Binder of sperm protein homolog 1, from Boreoeutheria, presented an antibody with a mixed chemical problem. The site combined aromatic and aliphatic side chains, which are best buried, with acids, lysines and exposed loop backbone, which need polar partners once water is displaced. A binder had to cover the first kind of surface without stranding the second.

The target sequence, possibly a single domain of the protein: MAQPLDFLLVSICLFHSLFSFQVEDYYAPTIESLIRNPETEDGACVFPFLYRSEIFYDCVNFNLKHKWCSLNKTYQGYWKYCALSDYAPCAFPFWYRHMIYWDCTEDGEVFGKKWCSLTPNYNKDQVWKYCIE

The starting antibody Fv, with heavy and light variable domains: VH: DVQLQESGPSLVKPSQTLSLTCSVTGDSITSDYWSWIRKFPGNRLEYMGYVSYDGDTAYNPSLKSRISITRDTSKNQYYLDLNSVTTEDTATYYCANGGFEYWGQGTLVTVSA VL: DIVLTQSPATLSVTPGNSVSLSCRASQSIEEALHWYQQKSHESPRLLIKYATELLSGIPSRFSGSGSGTDFTLSINSVETEDFGMYFCQQVSPFTVTFGGGTKLEIK

Predicted structure:
């Protein structure tokens, strides 16, 4: 029958499995997770940040009323809602097609709205935002 | 008061070039983006590409080897050329401005032998 | 490339009832999502730009919501003239794509 040593080893494995499942539960600032991971009072947004295996270059919204950001390069449960000053700035200068842009541009935006890249190389990263008018 | 109208053949043979004209009235083609869009049987829309206010073009990557969009500012017209057509290119072709508020009525182009 | 997935593919509704049409983007596109209606034998008509901005002349029973990846077109009290195809569209610098469409038909 099972020896005391075998029982202990099984218990350790189950303990590790439970920790793994709990870590996934704490990664999301969603309606369900707001109680477990309250907003952090102090801190600055870190861009880019990793959340659920995806990289984000600005404040994001996952079914919340307001956009939020991670306070760490890899999201570890520390977050805040974004104020206007927390949004990522334009990455000037930036490469788009064969041009360098030092300001917001309408080029390539068929509705004619001004935009900028959030990285120096739009052709590679294709991460952008509309400029405030 | 901005109006767009497509014109060109309604029947094209396989392997030929499909050529369409969009005539614009009520605005200058140098003041906006000008697009081509097509609708396949089965109601799927495909964005084909544009020519911009300064003459630059951008094309859907799936069409890049076969498509050319050009313009003639003196006639206030822009054009679609689609090379090496097959029956899968049978569609209604639309022209539209950059903000997509103004569309042509569309022209059905059938590709068959 | 950004893929737009519209659901359902077909939506049957009795006039007077309200409906919601879904469009999901494969990556965040902020509010760069636009909605079109196309009736039989007509050109597409822009209804809503930038997810929520209703164009002049479009009935107030149409509204849009969402940002990032999940977008909704709502029609409050559907009228017989509303039946047809509905498309979402994303616009980003250098790329424009359409969703596959939702057919709104009479139940």

Numbering ran sequentially along each chain rather than by an antibody scheme. All structures and outcomes came from comparing computed models of the interface, and none was measured. Each trial made one change to the best design so far, called the parent.

## Trial 1: heavy G98E

Heavy G98, in CDR-H3, only grazed target V110 and F111. With glutamate there, the variant was predicted to bind more weakly, and the change was dropped. No reliable pose emerged. A charged side chain may have been hard to accommodate beside two hydrophobic residues, or the loop may have needed glycine's flexibility.

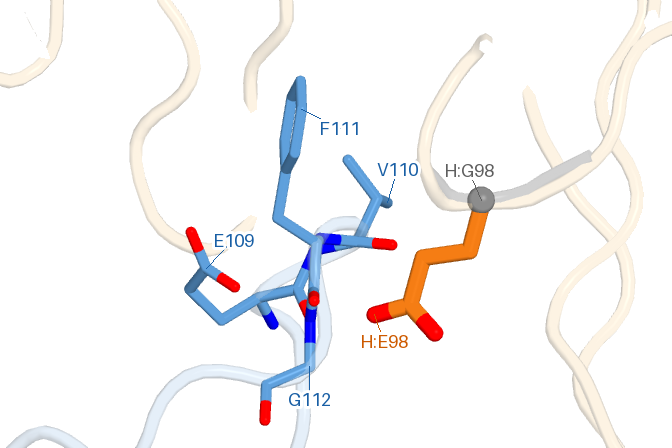
Heavy G98E laid onto the parent's pose near target E109, V110, F111 and G112, with the old side chain gray, the new one orange and target residues blue. Each close-up shows one of several predicted models, with close polar atoms joined by dashes; the description keeps to bonds found in a majority of the models.

## Trial 2: light P93Q

In CDR-L3, light P93 rested against target Y96, W115, Y122 and W128. Predicted binding was weaker with glutamine, so proline stayed. The variant could not be placed with confidence. Proline's compact, nonpolar ring probably suited this aromatic cluster better than a flexible amide, and it may also have held the loop in shape.

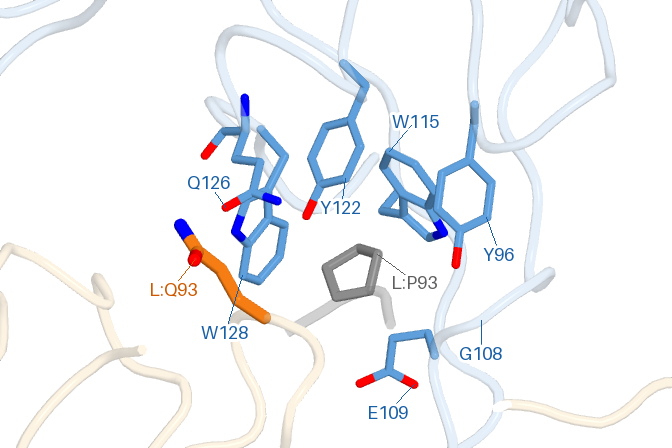
Light P93Q laid onto the parent's pose, among target residues including Y96, W115, Y122 and W128.

## Trial 3: heavy Y33S

Heavy Y33, in CDR-H1, hydrogen-bonded to the backbone of target E106 and G108 and lay against G108, E109 and V110. The serine variant was predicted to bind more weakly and was set aside. Its position on the target was uncertain. Serine retained a hydroxyl but presumably lacked the reach to deliver it, and it had no ring to cover the loop.

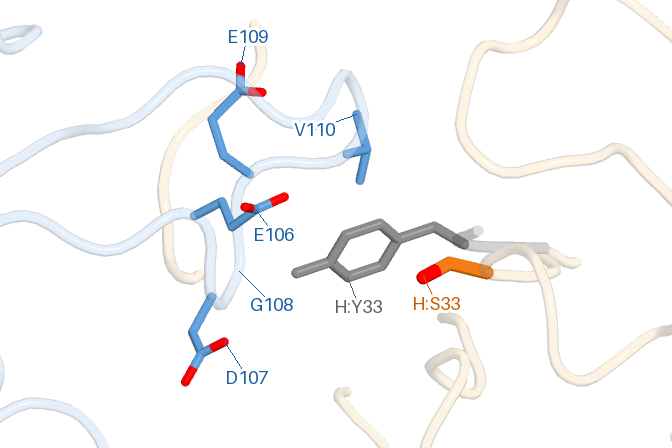
Heavy Y33S beside the target stretch from E106 to V110.

## Trial 4: light Y50V

The ring of light Y50, in CDR-L2, contacted target F111, K113 and Y130. Valine weakened predicted binding and was not kept. The modelling settled on no convincing arrangement, but a short, branched side chain seemed unlikely to span two aromatics and a lysine as tyrosine had.

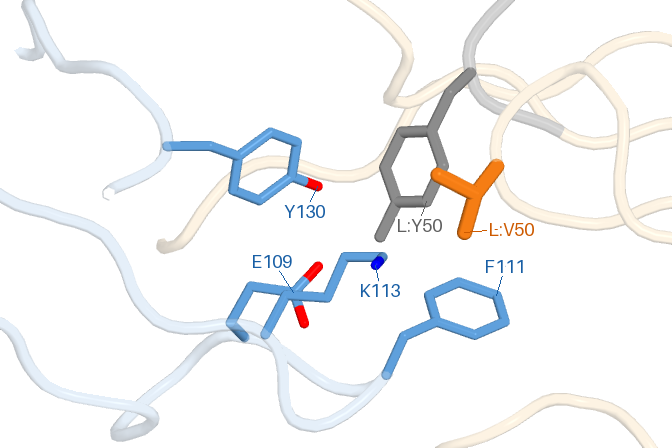
Light Y50V with target E109, F111, K113 and Y130.

## Trial 5: light E30Q

Light E30, in CDR-L1, formed a salt bridge with target K67 while sitting close to the like charge of target D58. The glutamine variant was predicted to bind more tightly and became the parent.

Light Q30 lay against target K129 and hydrogen-bonded to the backbone of Y130, while light Y50 gained a hydrogen bond to target E109. Relief of the repulsion, together with the new bonds, apparently outweighed the lost salt bridge. An amide is about the size of a carboxylate but is neutral and can donate hydrogen bonds as well as accept them.

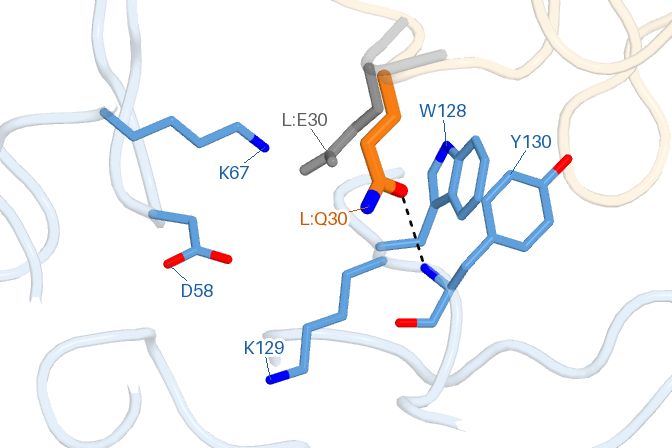
Light E30Q with target D58, K67, W128, K129 and Y130.

## Trial 6: light H34R

Light H34, at the end of CDR-L1, sat against target F111. Arginine was predicted to bind far more weakly, leaving the parent unchanged. No trustworthy complex was obtained. The longer, positively charged side chain may have been too large and too polar for the space next to the phenylalanine.

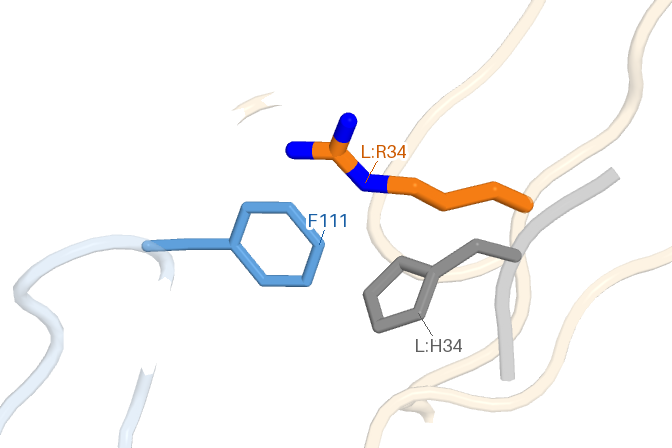
Light H34R beside target F111.

## Trial 7: light S28Y

Light S28, also in CDR-L1, had no consistent contact with the target. With tyrosine in its place, the antibody was predicted to bind far more tightly, and the change was carried forward alongside light E30Q.

Light Y28 packed against target F56, V60 and F62. It also hydrogen-bonded to the backbone of target N61 and, through its own backbone, to target E54. Nearby, light Q30 gained contact with target W128, and framework residue light S67 met target N61 and bonded to its backbone. The large gain probably came from reaching a hydrophobic patch that serine had left unused, with a side chain that offered both a ring and a hydroxyl.

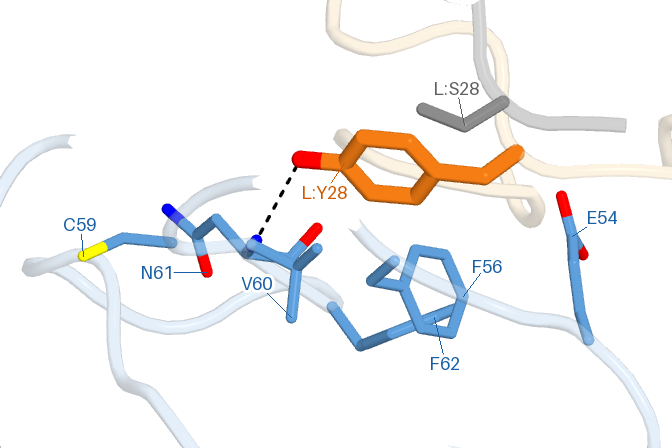
Light S28Y with target E54, F56, C59, V60, N61 and F62.

## Trial 8: light H34R

The same change was made on the new parent, where light H34 still touched target F111. Once again, predicted binding was far weaker, and histidine was retained. The pose was again unresolved. The added contacts around light Y28 evidently could not compensate, which suggested a local problem with arginine.

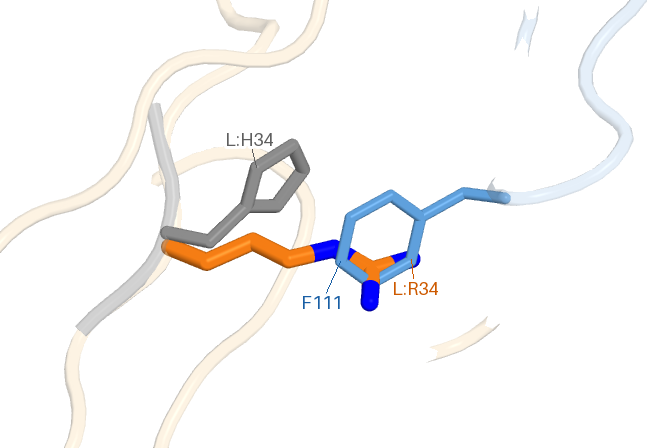
Light H34R laid onto the parent's pose next to target F111.

## Trial 9: light E31M

Light E31, in CDR-L1, made a salt bridge with target K113 and leaned on target Y130. The methionine variant was expected to bind more weakly and was discarded.

Methionine kept the Y130 contact but could not pair with the lysine, and light Q30 lost its bond to the Y130 backbone. The charge at light 31 therefore seemed useful. Unlike its neighbour in trial 5, this glutamate had a salt bridge with no evident repulsion to offset it.

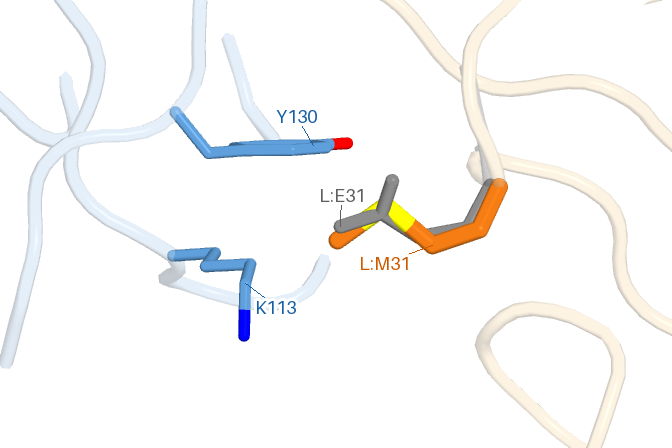
Light E31M with target K113 and Y130.

## Trial 10: heavy G99S

Heavy G99, in CDR-H3, lay at the very edge of contact with target V110 and F111. Adding a serine side chain weakened predicted binding, so glycine remained.

Heavy S99 did pack against target F111, and light F94 gained contact with target Y96. However, heavy Y33 and heavy Y50 both lost target V110, and heavy T57 lost its backbone hydrogen bond to target R97. Even this small addition may have nudged the heavy chain away from its other contacts.

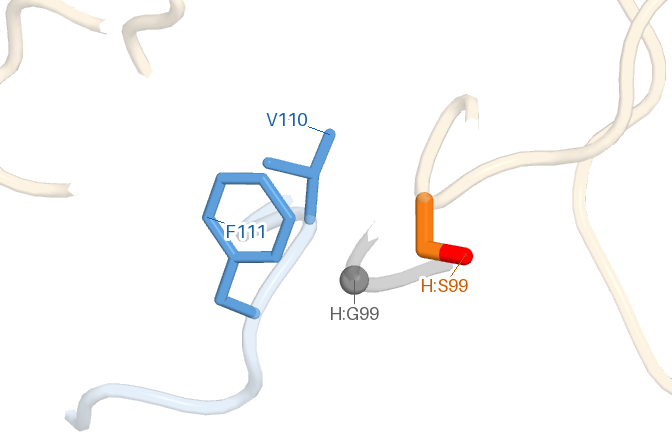
Heavy G99S beside target V110 and F111.

## Trial 11: heavy Y33P

In this parent, heavy Y33 bonded to the backbone of target E106 and G108 and touched V110. The proline variant was predicted to bind far more weakly and went no further.

Proline made no lasting contact. Heavy Y50 also lost target V110, and backbone bonds disappeared between light Q30 and target Y130 and between light G68 and target N61. Like serine, proline lacked tyrosine's reach, and its constrained backbone may explain the heavier penalty.

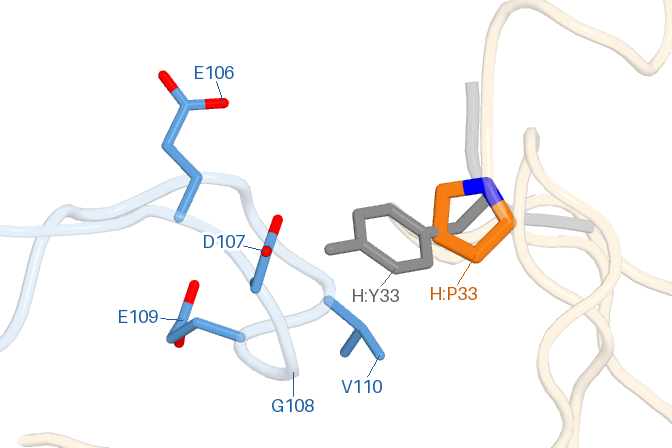
Heavy Y33P with target E106, D107, G108, E109 and V110.

## Trial 12: heavy Y50N

Heavy Y50, in CDR-H2, rested on target V110. Asparagine gave weaker predicted binding, and the parent stood.

Heavy N50 touched target F111 instead, and light F94 picked up target Y96. The bond from heavy T57 to target R97 was lost, as was the packing of light S67 on target N61. A small polar amide was probably a poor cover for valine, and the complex appeared to shift in response.

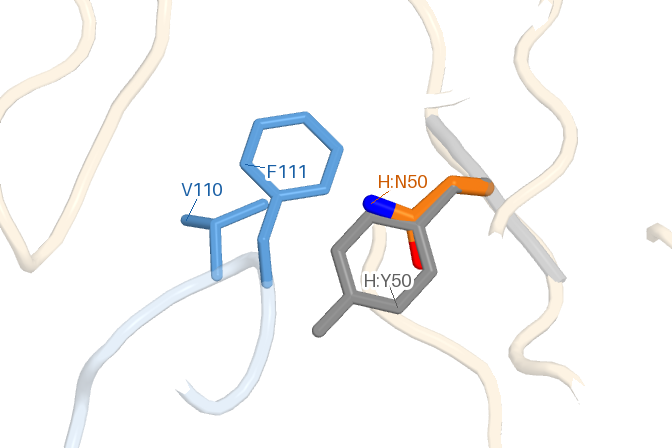
Heavy Y50N, with the parent laid onto the new pose, near target V110 and F111.

## Trial 13: heavy Y50P

Proline next replaced heavy Y50, the ring that lay against target V110. This variant was predicted to bind far more weakly and was rejected. It yielded no dependable pose. Besides removing the aromatic surface, proline may have distorted the strand leading into CDR-H2.

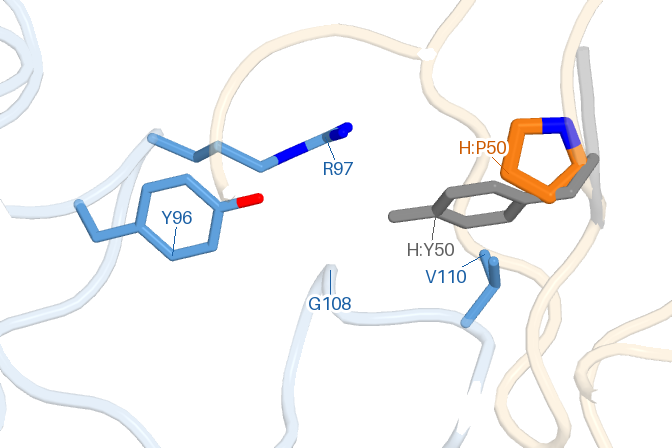
Heavy Y50P laid onto the parent's pose, with target Y96, R97, G108 and V110.

## Trial 14: heavy Y53F

Heavy Y53, in CDR-H2, hydrogen-bonded to target D107. With phenylalanine, predicted binding was essentially unchanged, and the parent kept its tyrosine.

Heavy F53 lost that bond and only brushed target E106. Heavy Y33 gained contact with target G108, and light F94 with target Y96 and R97. Either these gains balanced the loss, or the bond had been worth little, as is common where water competes for a polar group.

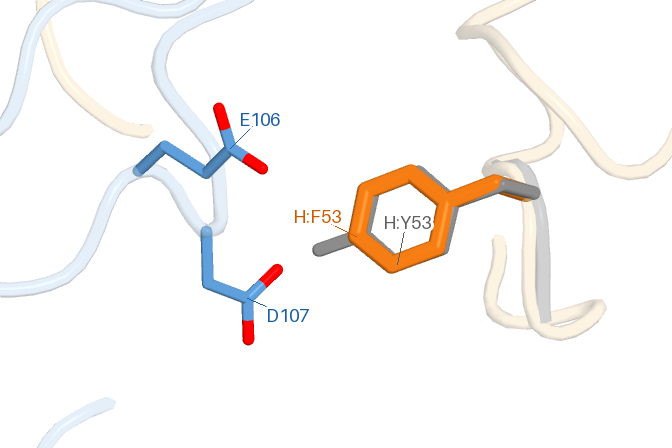
Heavy Y53F with target E106 and D107.

## Trial 15: heavy Y50G

Glycine removed the heavy Y50 side chain that covered target V110. Predicted binding fell sharply, and the change was not adopted.

Heavy G50 held no persistent contact. Although light F94 reached target R97, heavy Y33 lost its bond to the target G108 backbone, and light E31 lost both target K113 and Y130. All three replacements at heavy 50 were consistent with a need for tyrosine's bulk. Asparagine may have cost least because it kept some volume and an ordinary backbone.

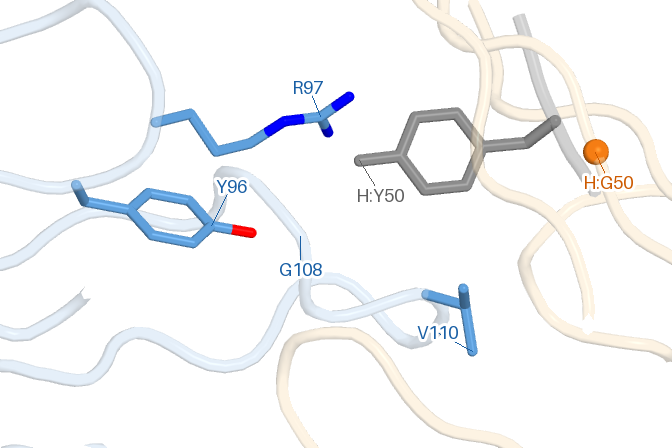
Heavy Y50G with target Y96, R97, G108 and V110.

## Trial 16: light F94P

In the parent, light F94 in CDR-L3 lay against target Y122 and Q126. The proline variant was predicted to bind more tightly and was kept.

Light P94 packed on target Y96. Heavy Y33 and light V91 gained target E109, and light P93 gained target G108 but lost Y96 and Y122. Light Y50 lost target F111. These exchanges did not clearly explain the gain, since light F94 had also reached Y96 in variants that did not improve. Two consecutive prolines may have stiffened the loop in a favorable shape.

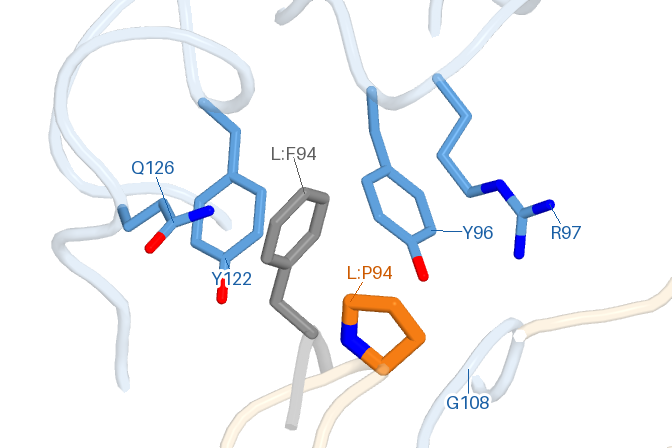
Light F94P with target Y96, R97, G108, Y122 and Q126.

## The resulting design

The best design combined light S28Y+E30Q+F94P with an unchanged heavy chain. It was predicted to bind far more tightly than the start, with a confidently modelled interface.

Its sequence: VH: DVQLQESGPSLVKPSQTLSLTCSVTGDSITSDYWSWIRKFPGNRLEYMGYVSYDGDTAYNPSLKSRISITRDTSKNQYYLDLNSVTTEDTATYYCANGGFEYWGQGTLVTVSA VL: DIVLTQSPATLSVTPGNSVSLSCRASQYIQEALHWYQQKSHESPRLLIKYATELLSGIPSRFSGSGSGTDFTLSINSVETEDFGMYFCQQVSPPTVTFGGGTKLEIK

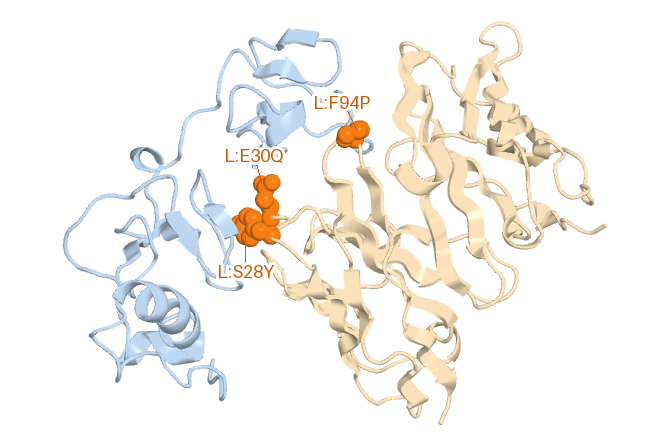
The whole final complex, with the target pale blue, the binder pale orange and side chains that differ from the start shown as orange spheres.

## What this target wants

The predictions favored close, largely aromatic coverage of the target loop around V110 and F111. Tyrosine suited heavy 33, where it both packed and bonded to backbone, and heavy 50, where it covered V110. Heavy F100 and light V91 also contacted this loop but were never varied. Glycine was preferred at heavy 98 and 99, and histidine over arginine at light 34. The hydroxyl of heavy Y53 appeared dispensable.

Elsewhere, the models favored tyrosine at light 28 for the target's F56, V60 and F62 patch, which gave the largest gain, and at light 50 against target K113 and Y130. Prolines at light 93 and 94 suited the aromatic cluster around target Y96, W115 and W128. Charge depended on the neighbours, with a neutral amide preferred at light 30 and an acid at light 31, opposite target K113.

The predictions argued against shrinking the tyrosines at heavy 33, heavy 50 and light 50, putting proline at either of those heavy positions, and crowding or adding charge beside target V110 and F111.